Scientist: The target is a DUF3703 domain-containing protein from Pseudomonadota, and the binder is a 67-residue minibinder. Here are the two chains.

Target sequence: MSKFAKNIAPYITEELAKSEETLRLGDPAKAFMHLENAHILGQESTYWHVKVHYLMLLWGLKQGNSKEVFGQVIRIIGAALLTSIKGVPVGNTGGSNVSPITPMPIKPEQAEIIAKAKENA

Starting binder: GEEEEEEEEEELFEFIEEAMEIILDELDEFEEDDDEDDFEDFFKDVFDHLLDIFFSLTFYFRSRRRN

Modelled complex:
């Protein structure tokens, strides 16, 4: 695990625990929202990016949603590939705020956690 | 019947979990930004596991009559 991945892990695992509890209590939409929060926090770590998409795949499978499941397979491949290819044009590093596909809403608290985890890496 | 579908689903979950645990363990062992040659061997292995997952999912959803 990278240093960033280790620094961000406590915050991600908190969201994952909430997702599991919420799903067990019968609220799959809220459980997925916690997975989305985990995705926001961990998308710059290959390990967490792949793991969160895997958990989203399991969520889709439990819902019987084949489109979601196969969409997540594609996203797992993409997460592993993009991190393995150094020099993929993400733009210059002048603003590392580029979300690759669709910008997700990022709360100021999330942005601060991510920025601190990146600085200490 | 439904019992057979539940057994198929449980076997699918166990297979995917096992394959993903291997993938995640390999990611944990290889630091981000490590040597590209090491990442090439890693990605080949990961891709093989992802293909296995893909085909297992394909068979699973086909068995639920998708014609």
């Amino acid at each position: 695990m990278s240093k960033f991945a280790k620094n961000i892990a406590p915050y991600i695992t908190e969201e994952l625990a909430k997702s599991e509890e919420t799903l067990r209590l019968g609220d799959p939409a809220k459980a997925f929202m916690h997975l989305e929060n985990a995705h926001i926090l961990g998308q710059e770590s290959t390990y967490w990016h792949v793991k969160v998409h895997y958990l989203m795949l399991l969520w889709g499978l439990k819902q019987g949603n084949s489109k979601e499941v196969f969409g997540q397979v594609i996203r797992i491949i993409g997460a592993a590939l993009l991190t393995s290819i150094k020099g993929v044009p993400v733009g210059n590093t002048g603003g590392s705020n580029v979300s690759p596909i669709t910008p997700m809403p990022i709360k100021p608290e999330q942005a601060e956690i991510i920025a601190k985890a990146k600085e200490n890496a | 019947g439904e019992e057979e579908e539940e057994e198929e689903e449980e076997e699918l979950f166990e297979f995917i979990e096992e394959a993903m645990e291997i993938i995640l363990d390999e990611l944990d062992e290889f630091e981000e930004d490590d040597d590209e040659d090491d990442f090439e061997d890693f990605f080949k292995d990961v891709f093989d596991h992802l293909l296995d997952i893909f085909f297992s999912l394909t068979f699973y959803f086909r068995s639920r009559r998708r014609n």

Colleague: Keep in mind that every structure and every verdict here comes from computation; nothing has been tested at the bench.

Scientist: Where does the binder sit?

Colleague: In the model, two binder helices lie against a largely greasy surface. The first runs along the target's Thr46, Tyr47, Val50, Lys51, Tyr54, Leu58, Leu61 and Lys62, using Leu12, Phe13, Ile16, Met20, Leu24 and Leu27. Its Asp28 also hydrogen-bonds with the target's Met1. The second helix uses Phe43, Leu50, Phe54, Leu57, Tyr60 and Phe61 to cover the target's Leu61, Ser66, Val69, Phe70, Ile76, Ile77 and Leu81.

Scientist: Start with Leu27 to Ile, on the first helix. Hypothetically, would it make this binder worse at binding the target or better?

Colleague: Better, by the predictions, so Ile27 is carried forward. Leu27 rests on the target's Thr46 and Val50; Ile27 keeps both and adds Tyr47. The side chain is equally greasy but branches closer to the backbone, which may suit this spot.

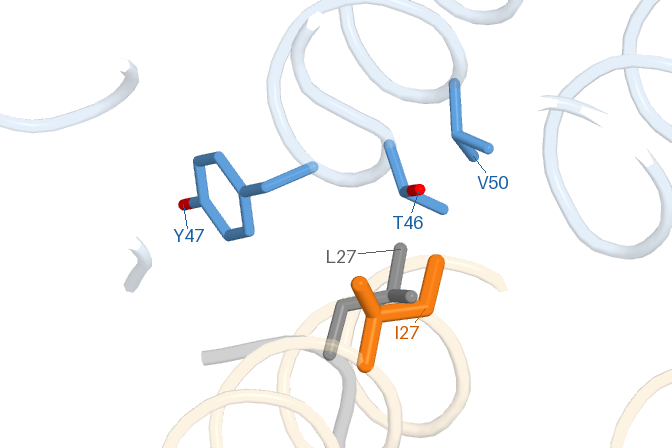
Leu27 to Ile, with the old side chain in gray, the new one in orange and the target's Thr46, Tyr47 and Val50 in blue. Each close-up shows one of several predicted models, with close polar atoms joined by dashes; only those that persist from model to model count as bonds in the text.

Scientist: Next, four changes together: Leu12 to Asp, Leu24 to Tyr, Phe54 to Trp and Phe61 to Val. Is this variant a poorer binder than the incumbent?

Colleague: Yes, a far poorer one, as predicted. The model no longer settles on a trustworthy placement, so there are no new contacts to read. Before, Leu12 touched the target's Leu61, Leu24 covered Tyr47, Val50 and Lys51, Phe54 met Phe70, and Phe61 spanned Leu61, Ser66, Val69 and Phe70. A charged Asp12 facing Leu61 probably hurts, but the four can't be separated.

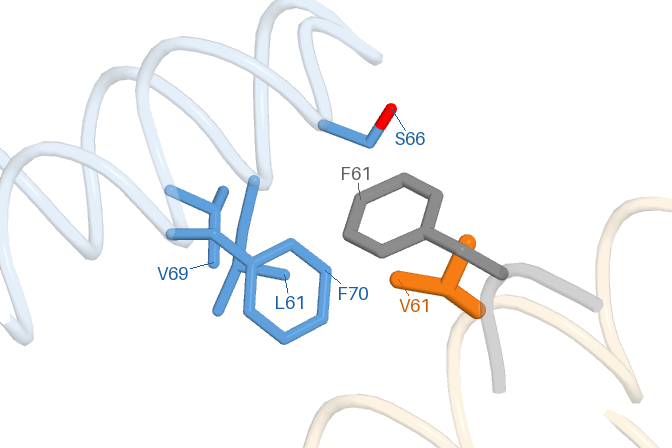
Phe61 to Val, with the target's Leu61, Ser66, Val69 and Phe70.

Scientist: Take position 24 alone, then: Leu24 to Trp. Does that make the association less stable?

Colleague: Yes, much less stable in the predictions. Leu24 lies mid-helix against the target's Tyr47, Val50 and Lys51, and with Trp there the docking becomes unreliable. Trp is also greasy, so the likelier problem is its size. This time a single change is responsible.

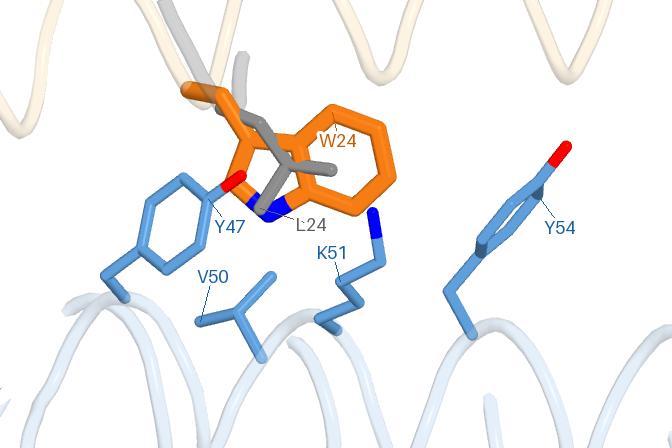
Leu24 to Trp, with the target's Tyr47, Val50, Lys51 and Tyr54.

Scientist: What about Ile16 to Leu, Ile23 to Phe, Leu24 to Ala and Leu57 to Phe, all at once? Worse or better?

Colleague: Far worse, according to the predictions, and again without a dependable pose. In the incumbent, Ile16 meets the target's Tyr54, Ile23 only grazes Val50, Leu24 has its three partners, and Leu57 on the second helix sits on the target's Leu61, Val69 and Phe70. Ala24 is probably too short to fill Leu24's place, though the blame can't be divided among the four.

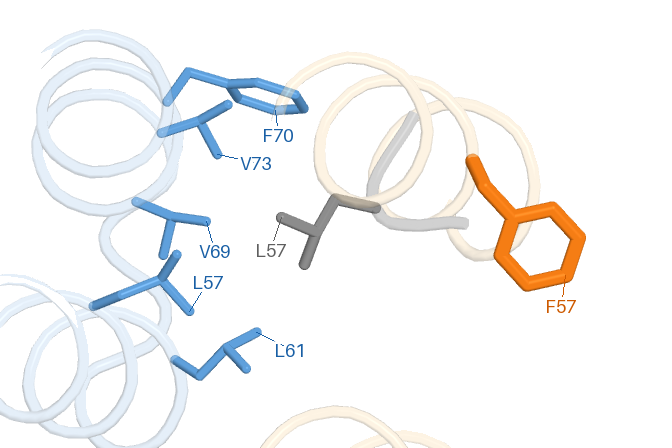
Leu57 to Phe, with the variant laid onto the earlier design's pose and the target's Leu57, Leu61, Val69, Phe70 and Val73 shown.

Scientist: Now Phe47 to Leu, on the second helix. Is the variant a poorer binder than the incumbent?

Colleague: No, an equivalent one, as predicted; the incumbent keeps Phe47. That ring merely brushes the target's Leu81, and Leu47 has no lasting contact at all. A side chain contributing so little can presumably shrink at little cost.

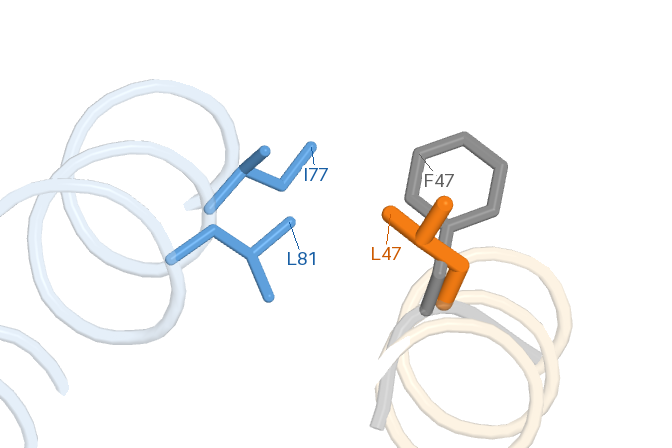
Phe47 to Leu, with the target's Ile77 and Leu81.

Scientist: Back to the binder's Leu57, this time to Met. Does the association become less stable?

Colleague: Yes, much less stable in the predictions, and the contacts don't explain why. Met57 still touches the target's Val69 and Phe70, and it reaches Leu57 and Val73 as well. It does give up the target's Leu61, which Tyr60 also lets go. Perhaps the longer, more flexible chain fits poorly here, but that is a guess.

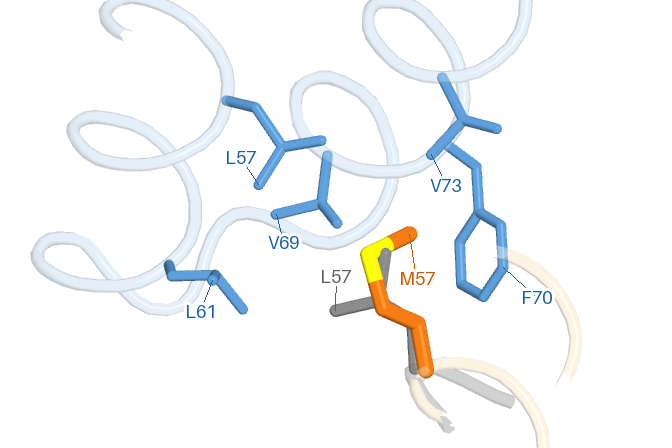
The binder's Leu57 to Met, with the target's Leu57, Leu61, Val69, Phe70 and Val73.

Scientist: Another group: Glu17 to Asp, Glu31 to Asp, Phe39 to Ile and Leu50 to Ala. Would it be worse or better?

Colleague: Worse, the predictions say. Asp17 gains a hydrogen bond to the target's Tyr54, where Glu17 only grazed it. But Asp31, one carbon shorter than Glu, loses the hydrogen bond to the backbone of the target's Ser2. Ala50 keeps Ile77 and drops Ile76, while Ile39 trades a light touch on Leu81 for one on Ile85. Met20 picks up Ile76 and Val46 picks up Ala80, yet the sum is predicted to be a loss. A smaller greasy surface at 50 may contribute.

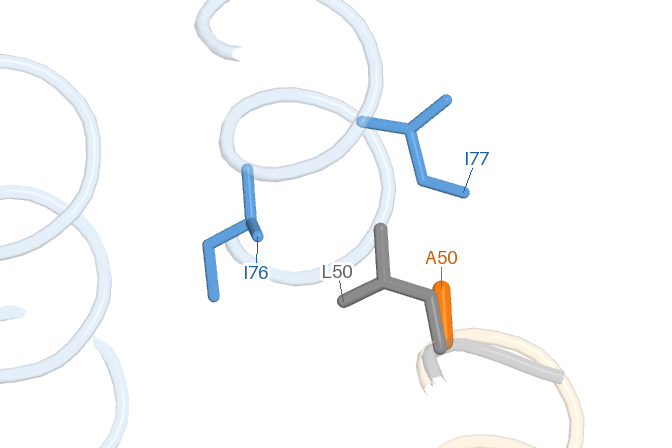
Leu50 to Ala, with the target's Ile76 and Ile77.

Scientist: Tyr60 to Lys, near the end of the second helix. Is that a poorer binder?

Colleague: Yes, a far poorer one by prediction. Tyr60 lies on the target's Leu61, and Lys60 still does, but Leu12 on the other helix loses its hold on that same leucine. The likely reason is that a positive charge is poor company for a greasy residue.

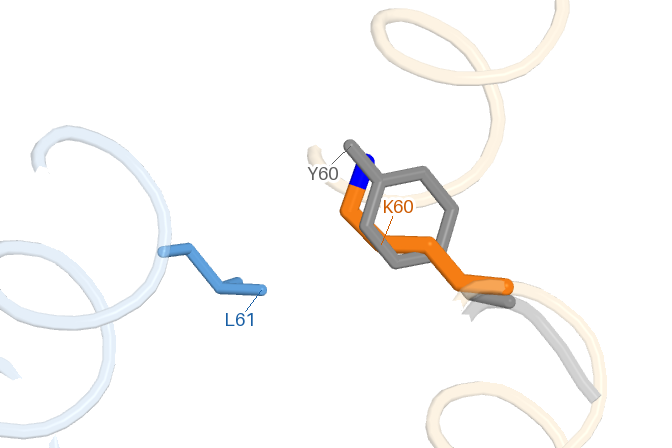
Tyr60 to Lys, with the target's Leu61.

Scientist: And Tyr60 to Phe, which keeps the ring and removes only the hydroxyl?

Colleague: Stability is predicted to be about the same, so Tyr60 stays in the incumbent. Phe60 touches the target's Leu61 more lightly than Tyr60 does. The hydroxyl makes no hydrogen bond to the target in the model, which fits with its being dispensable.

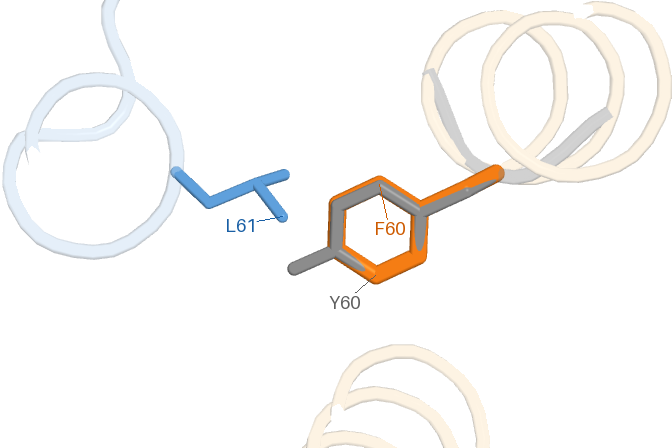
Tyr60 to Phe, with the target's Leu61.

Scientist: Now Glu17 to Lys, Phe43 to Ala, Phe47 to Val and Leu57 to Ala together. Hypothetically, worse or better?

Colleague: Better, in the predictions, and all four are carried forward alongside Ile27. Direct contact shrinks at the changed positions: Ala43 just grazes the target's Leu81, Val47 has no steady partner, and Ala57 keeps Phe70 but not Leu61 or Val69. Lys17 still only brushes Tyr54. Elsewhere, Ile16 gains the target's Leu57 and Leu58, and Met20 gains Ile76, while Glu32 loses a hydrogen bond to the backbone of Met1. Perhaps the smaller side chains let the helices settle closer, but no single change can take the credit.

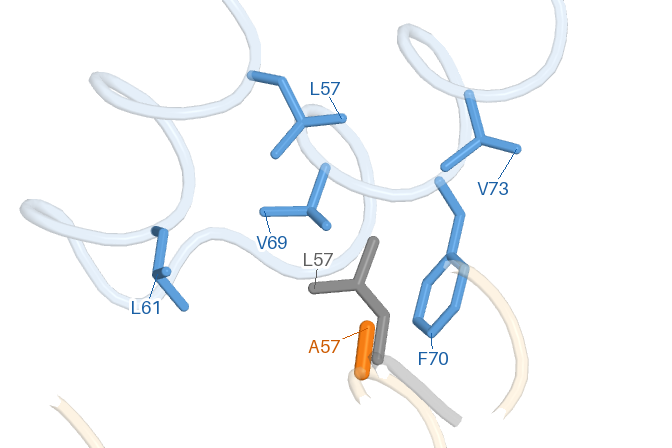
The binder's Leu57 to Ala, with the target's Leu57, Leu61, Val69, Phe70 and Val73.

Scientist: With that new incumbent, try Tyr60 to Phe again. Is it a poorer binder now?

Colleague: No, an equivalent one, as predicted, and the incumbent still keeps Tyr60. Both rings rest on the target's Leu61. Once more the aromatic ring seems to be what counts, not the hydroxyl.

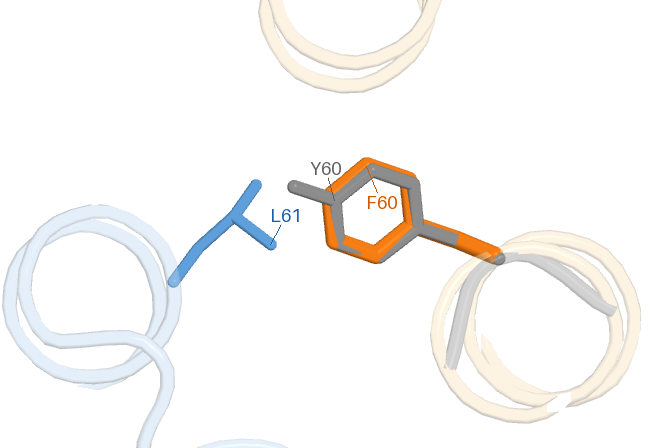
Tyr60 to Phe in the newer incumbent, with the target's Leu61.

Scientist: Leu12 to Tyr, Lys17 to Leu, Glu31 to Asp and Val46 to Gly. Does this set make the association less stable?

Colleague: Yes, far less stable in the predictions, and the binder docks differently, so contacts can't be compared one for one. Tyr12 finds no steady partner where Leu12 had the target's Leu61. Leu17 lands on Leu58 and Leu61. Asp31 only grazes Met1, without Glu31's hydrogen bond to the backbone of Ser2. Gly46 brushes Tyr54, whereas Val46 covered Ile77 and Ala80; having no side chain, glycine offers little to hold on with. The cause remains shared among the four.

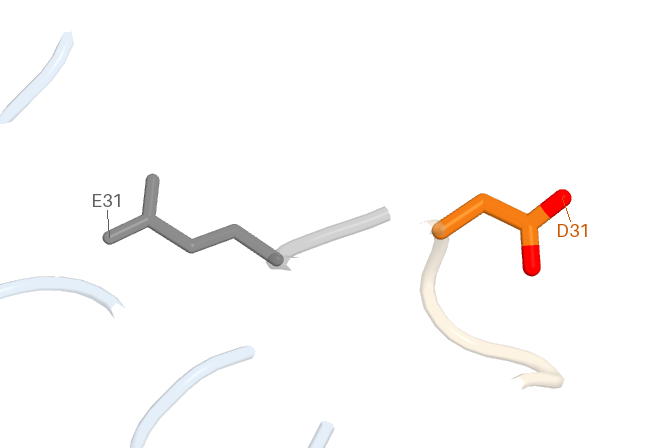
Glu31 to Asp, with the old binder laid onto the new pose and no target residue close enough to be drawn.

Scientist: Glu31 to His, Phe42 to Met, Thr58 to Ile and Phe61 to Leu. Worse or better?

Colleague: Far worse, by prediction, with no pose worth trusting. The incumbent's Glu31 hydrogen-bonds to the backbone of the target's Ser2, Phe42 covers Ala80 and Leu81, Thr58 grazes Phe70, and Phe61 spans Gly64, Ser66, Val69 and Phe70. Two aromatic rings disappear at once, which probably matters, but the group can't be untangled.

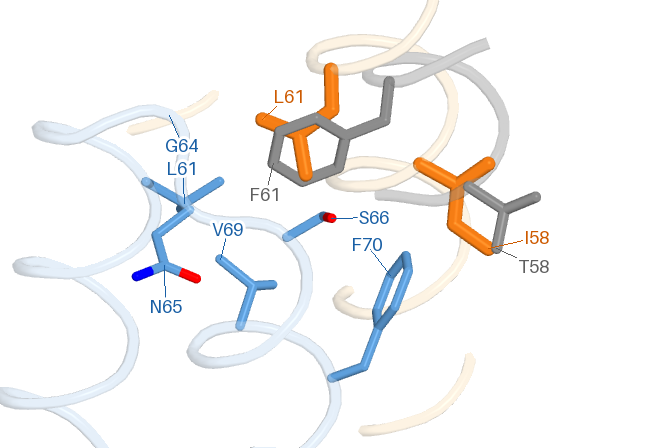
Phe61 to Leu and Thr58 to Ile, with the target's Leu61, Gly64, Asn65, Ser66, Val69 and Phe70.

Scientist: Glu9 to Arg, near the start of the first helix. Is the variant a poorer binder than the incumbent?

Colleague: Yes, a far poorer one in the predictions, although Glu9 only brushes the target's Leu61 and Lys62. Arg9 has no steady contact. Ile16 also loses Tyr54 and Leu57, and Met20 loses Ile76, while new hydrogen bonds from Glu21, Asp28 and Glu32 don't make up for it. One plausible reason is that Arg brings a positive charge near the target's Lys62.

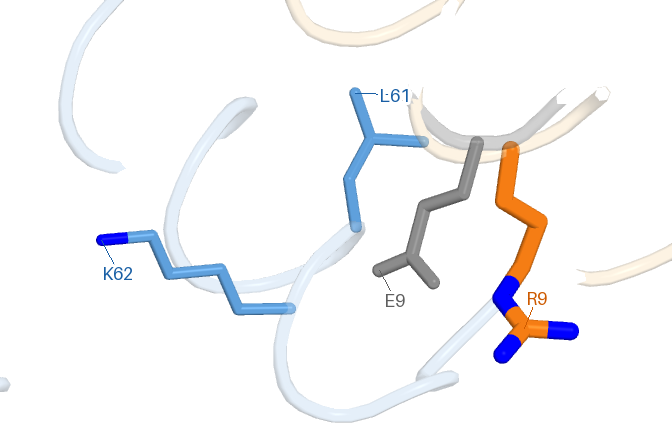
Glu9 to Arg, with the target's Leu61 and Lys62.

Scientist: Phe13 to Lys, Phe42 to Tyr, Ala43 to Leu and Val46 to Met. Does the association become less stable?

Colleague: Yes, much less stable, the predictions say. Phe13 covers the target's Leu58, Leu61 and Lys62; Lys13 keeps only Leu61. Tyr42 hydrogen-bonds to the backbone of Ala80 but no longer covers Ala80 and Leu81. Leu43 still just grazes Leu81, and Met46 keeps Ala80 but not Ile77. Glu32 gains a salt bridge with the target's Lys6, which isn't enough. Lys13 facing Lys62 may be part of the trouble, since like charges repel, but the changes came together.

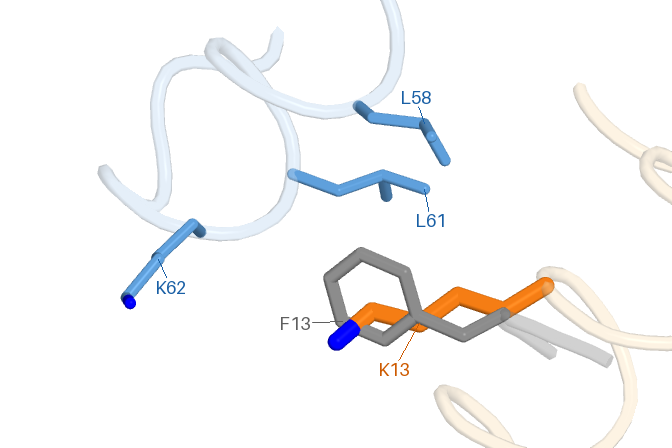
Phe13 to Lys, with the target's Leu58, Leu61 and Lys62.

Scientist: Asp28 to Glu, further along the first helix. Worse or better?

Colleague: Neither, as predicted, so Asp28 stays. Asp28 hydrogen-bonds to the backbone of the target's Met1 and rests against that residue. Glu28 gives this up and lies on Tyr47 instead. The charge is unchanged, and the new contact may offset the lost one.

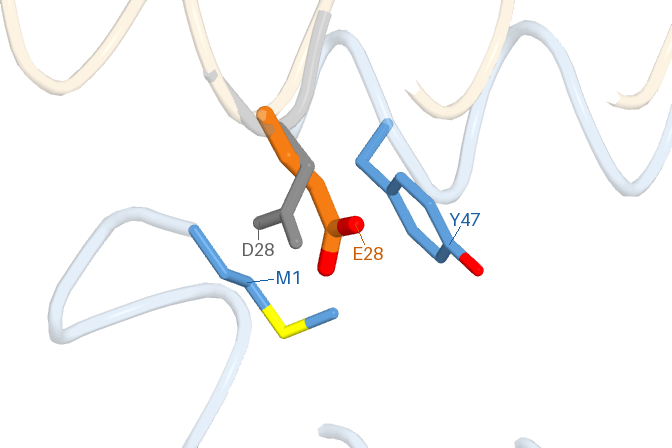
Asp28 to Glu, with the target's Met1 and Tyr47.

Scientist: Lys17 to Thr, Met20 to Lys, Leu24 to Met and Ile53 to Val. Is this a poorer binder?

Colleague: Yes, far poorer by prediction, and the pose is unreliable again. Met20 had been on the target's Tyr54 and Ile76, and Leu24 on Tyr47, Val50 and Lys51; Lys17 and Ile53 were only grazing the surface. Putting a charged Lys20 in a greasy patch is a likely problem, though not one isolated here.

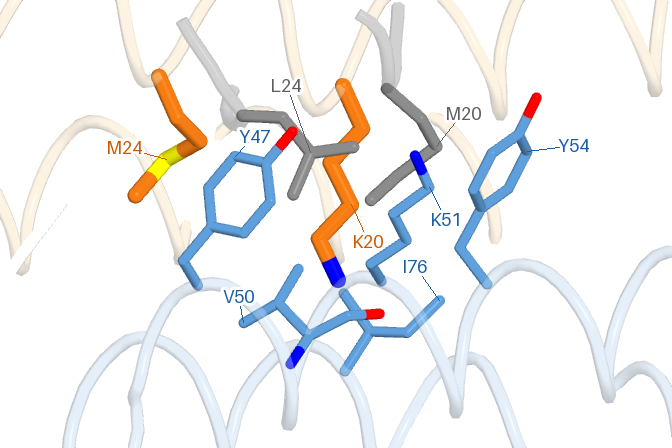
Leu24 to Met and Met20 to Lys, with the variant laid onto the earlier design's pose and the target's Tyr47, Val50, Lys51, Tyr54 and Ile76 shown.

Scientist: And Phe42 to Tyr by itself?

Colleague: Stability is predicted to be about the same, and Phe42 stays. Tyr42 still covers the target's Ala80 and Leu81 and adds a hydrogen bond to the backbone of Ala80. That bond brings no predicted gain, perhaps because the ring already does most of the work.

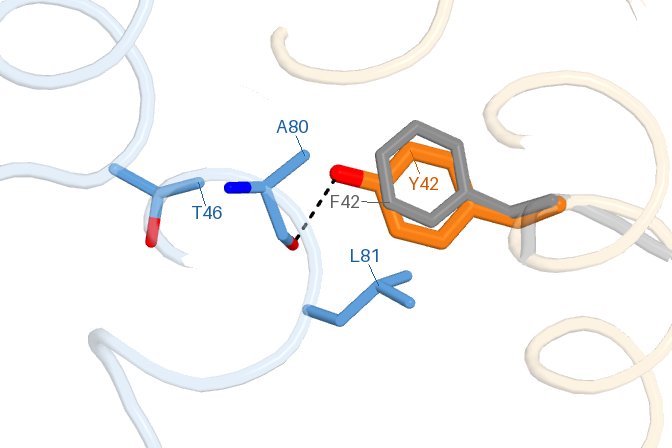
Phe42 to Tyr, with the target's Thr46, Ala80 and Leu81.

Scientist: So which design is best overall?

Colleague: The one carrying Ile27, Lys17, Ala43, Val47 and Ala57. It is predicted to be far better than the starting binder.

Final binder: GEEEEEEEEEELFEFIKEAMEIILDEIDEFEEDDDEDDFEDFAKDVVDHLLDIFFSATFYFRSRRRN

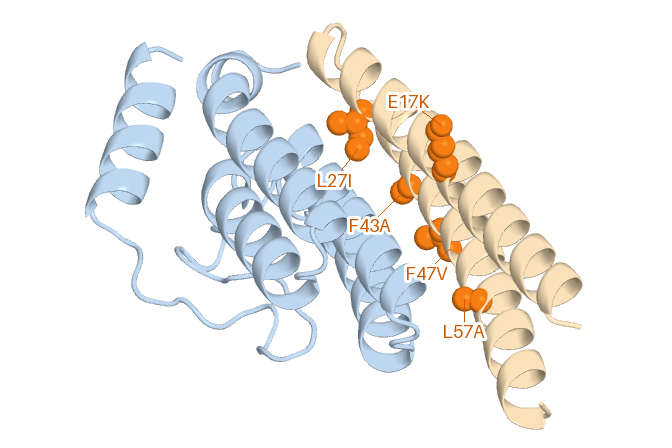
The whole final complex, with the target in pale blue, the binder in pale orange and the side chains that differ from the start as orange spheres.

Scientist: What does this target want from a binder, then?

Colleague: The predictions favor two helices presenting a continuous greasy face. On the first, positions 12, 13, 16, 20, 24 and 27 carry it. Position 24 wants leucine: Trp alone fails badly, and Tyr, Ala and Met each appear in failed groups. Position 27 prefers Ile to Leu.

Scientist: And on the second helix?

Colleague: Positions 42, 46, 50, 54, 60 and 61 do most of the covering. An aromatic ring suits 42 and 60, with or without the hydroxyl. Phe61 looks worth keeping, since Val and Leu there both came in failed groups. At 57, Ala belongs to a winning group while Met alone does badly, so small seems safer. Bulk at 43 and 47 appears unnecessary.

Scientist: Where does charge belong?

Colleague: At the rim. An acid at 28 works near the target's Met1, as either Asp or Glu, and Glu31 reaches Ser2, though its value was never isolated. Glu9 is predicted to be far better than Arg. What to avoid is charge on the greasy face: Lys60 fails alone, and Asp12, Lys13 and Lys20 all sit in failed groups. And don't just count contacts: Met57 touches more of the target than Leu57 did, yet is predicted to bind far worse.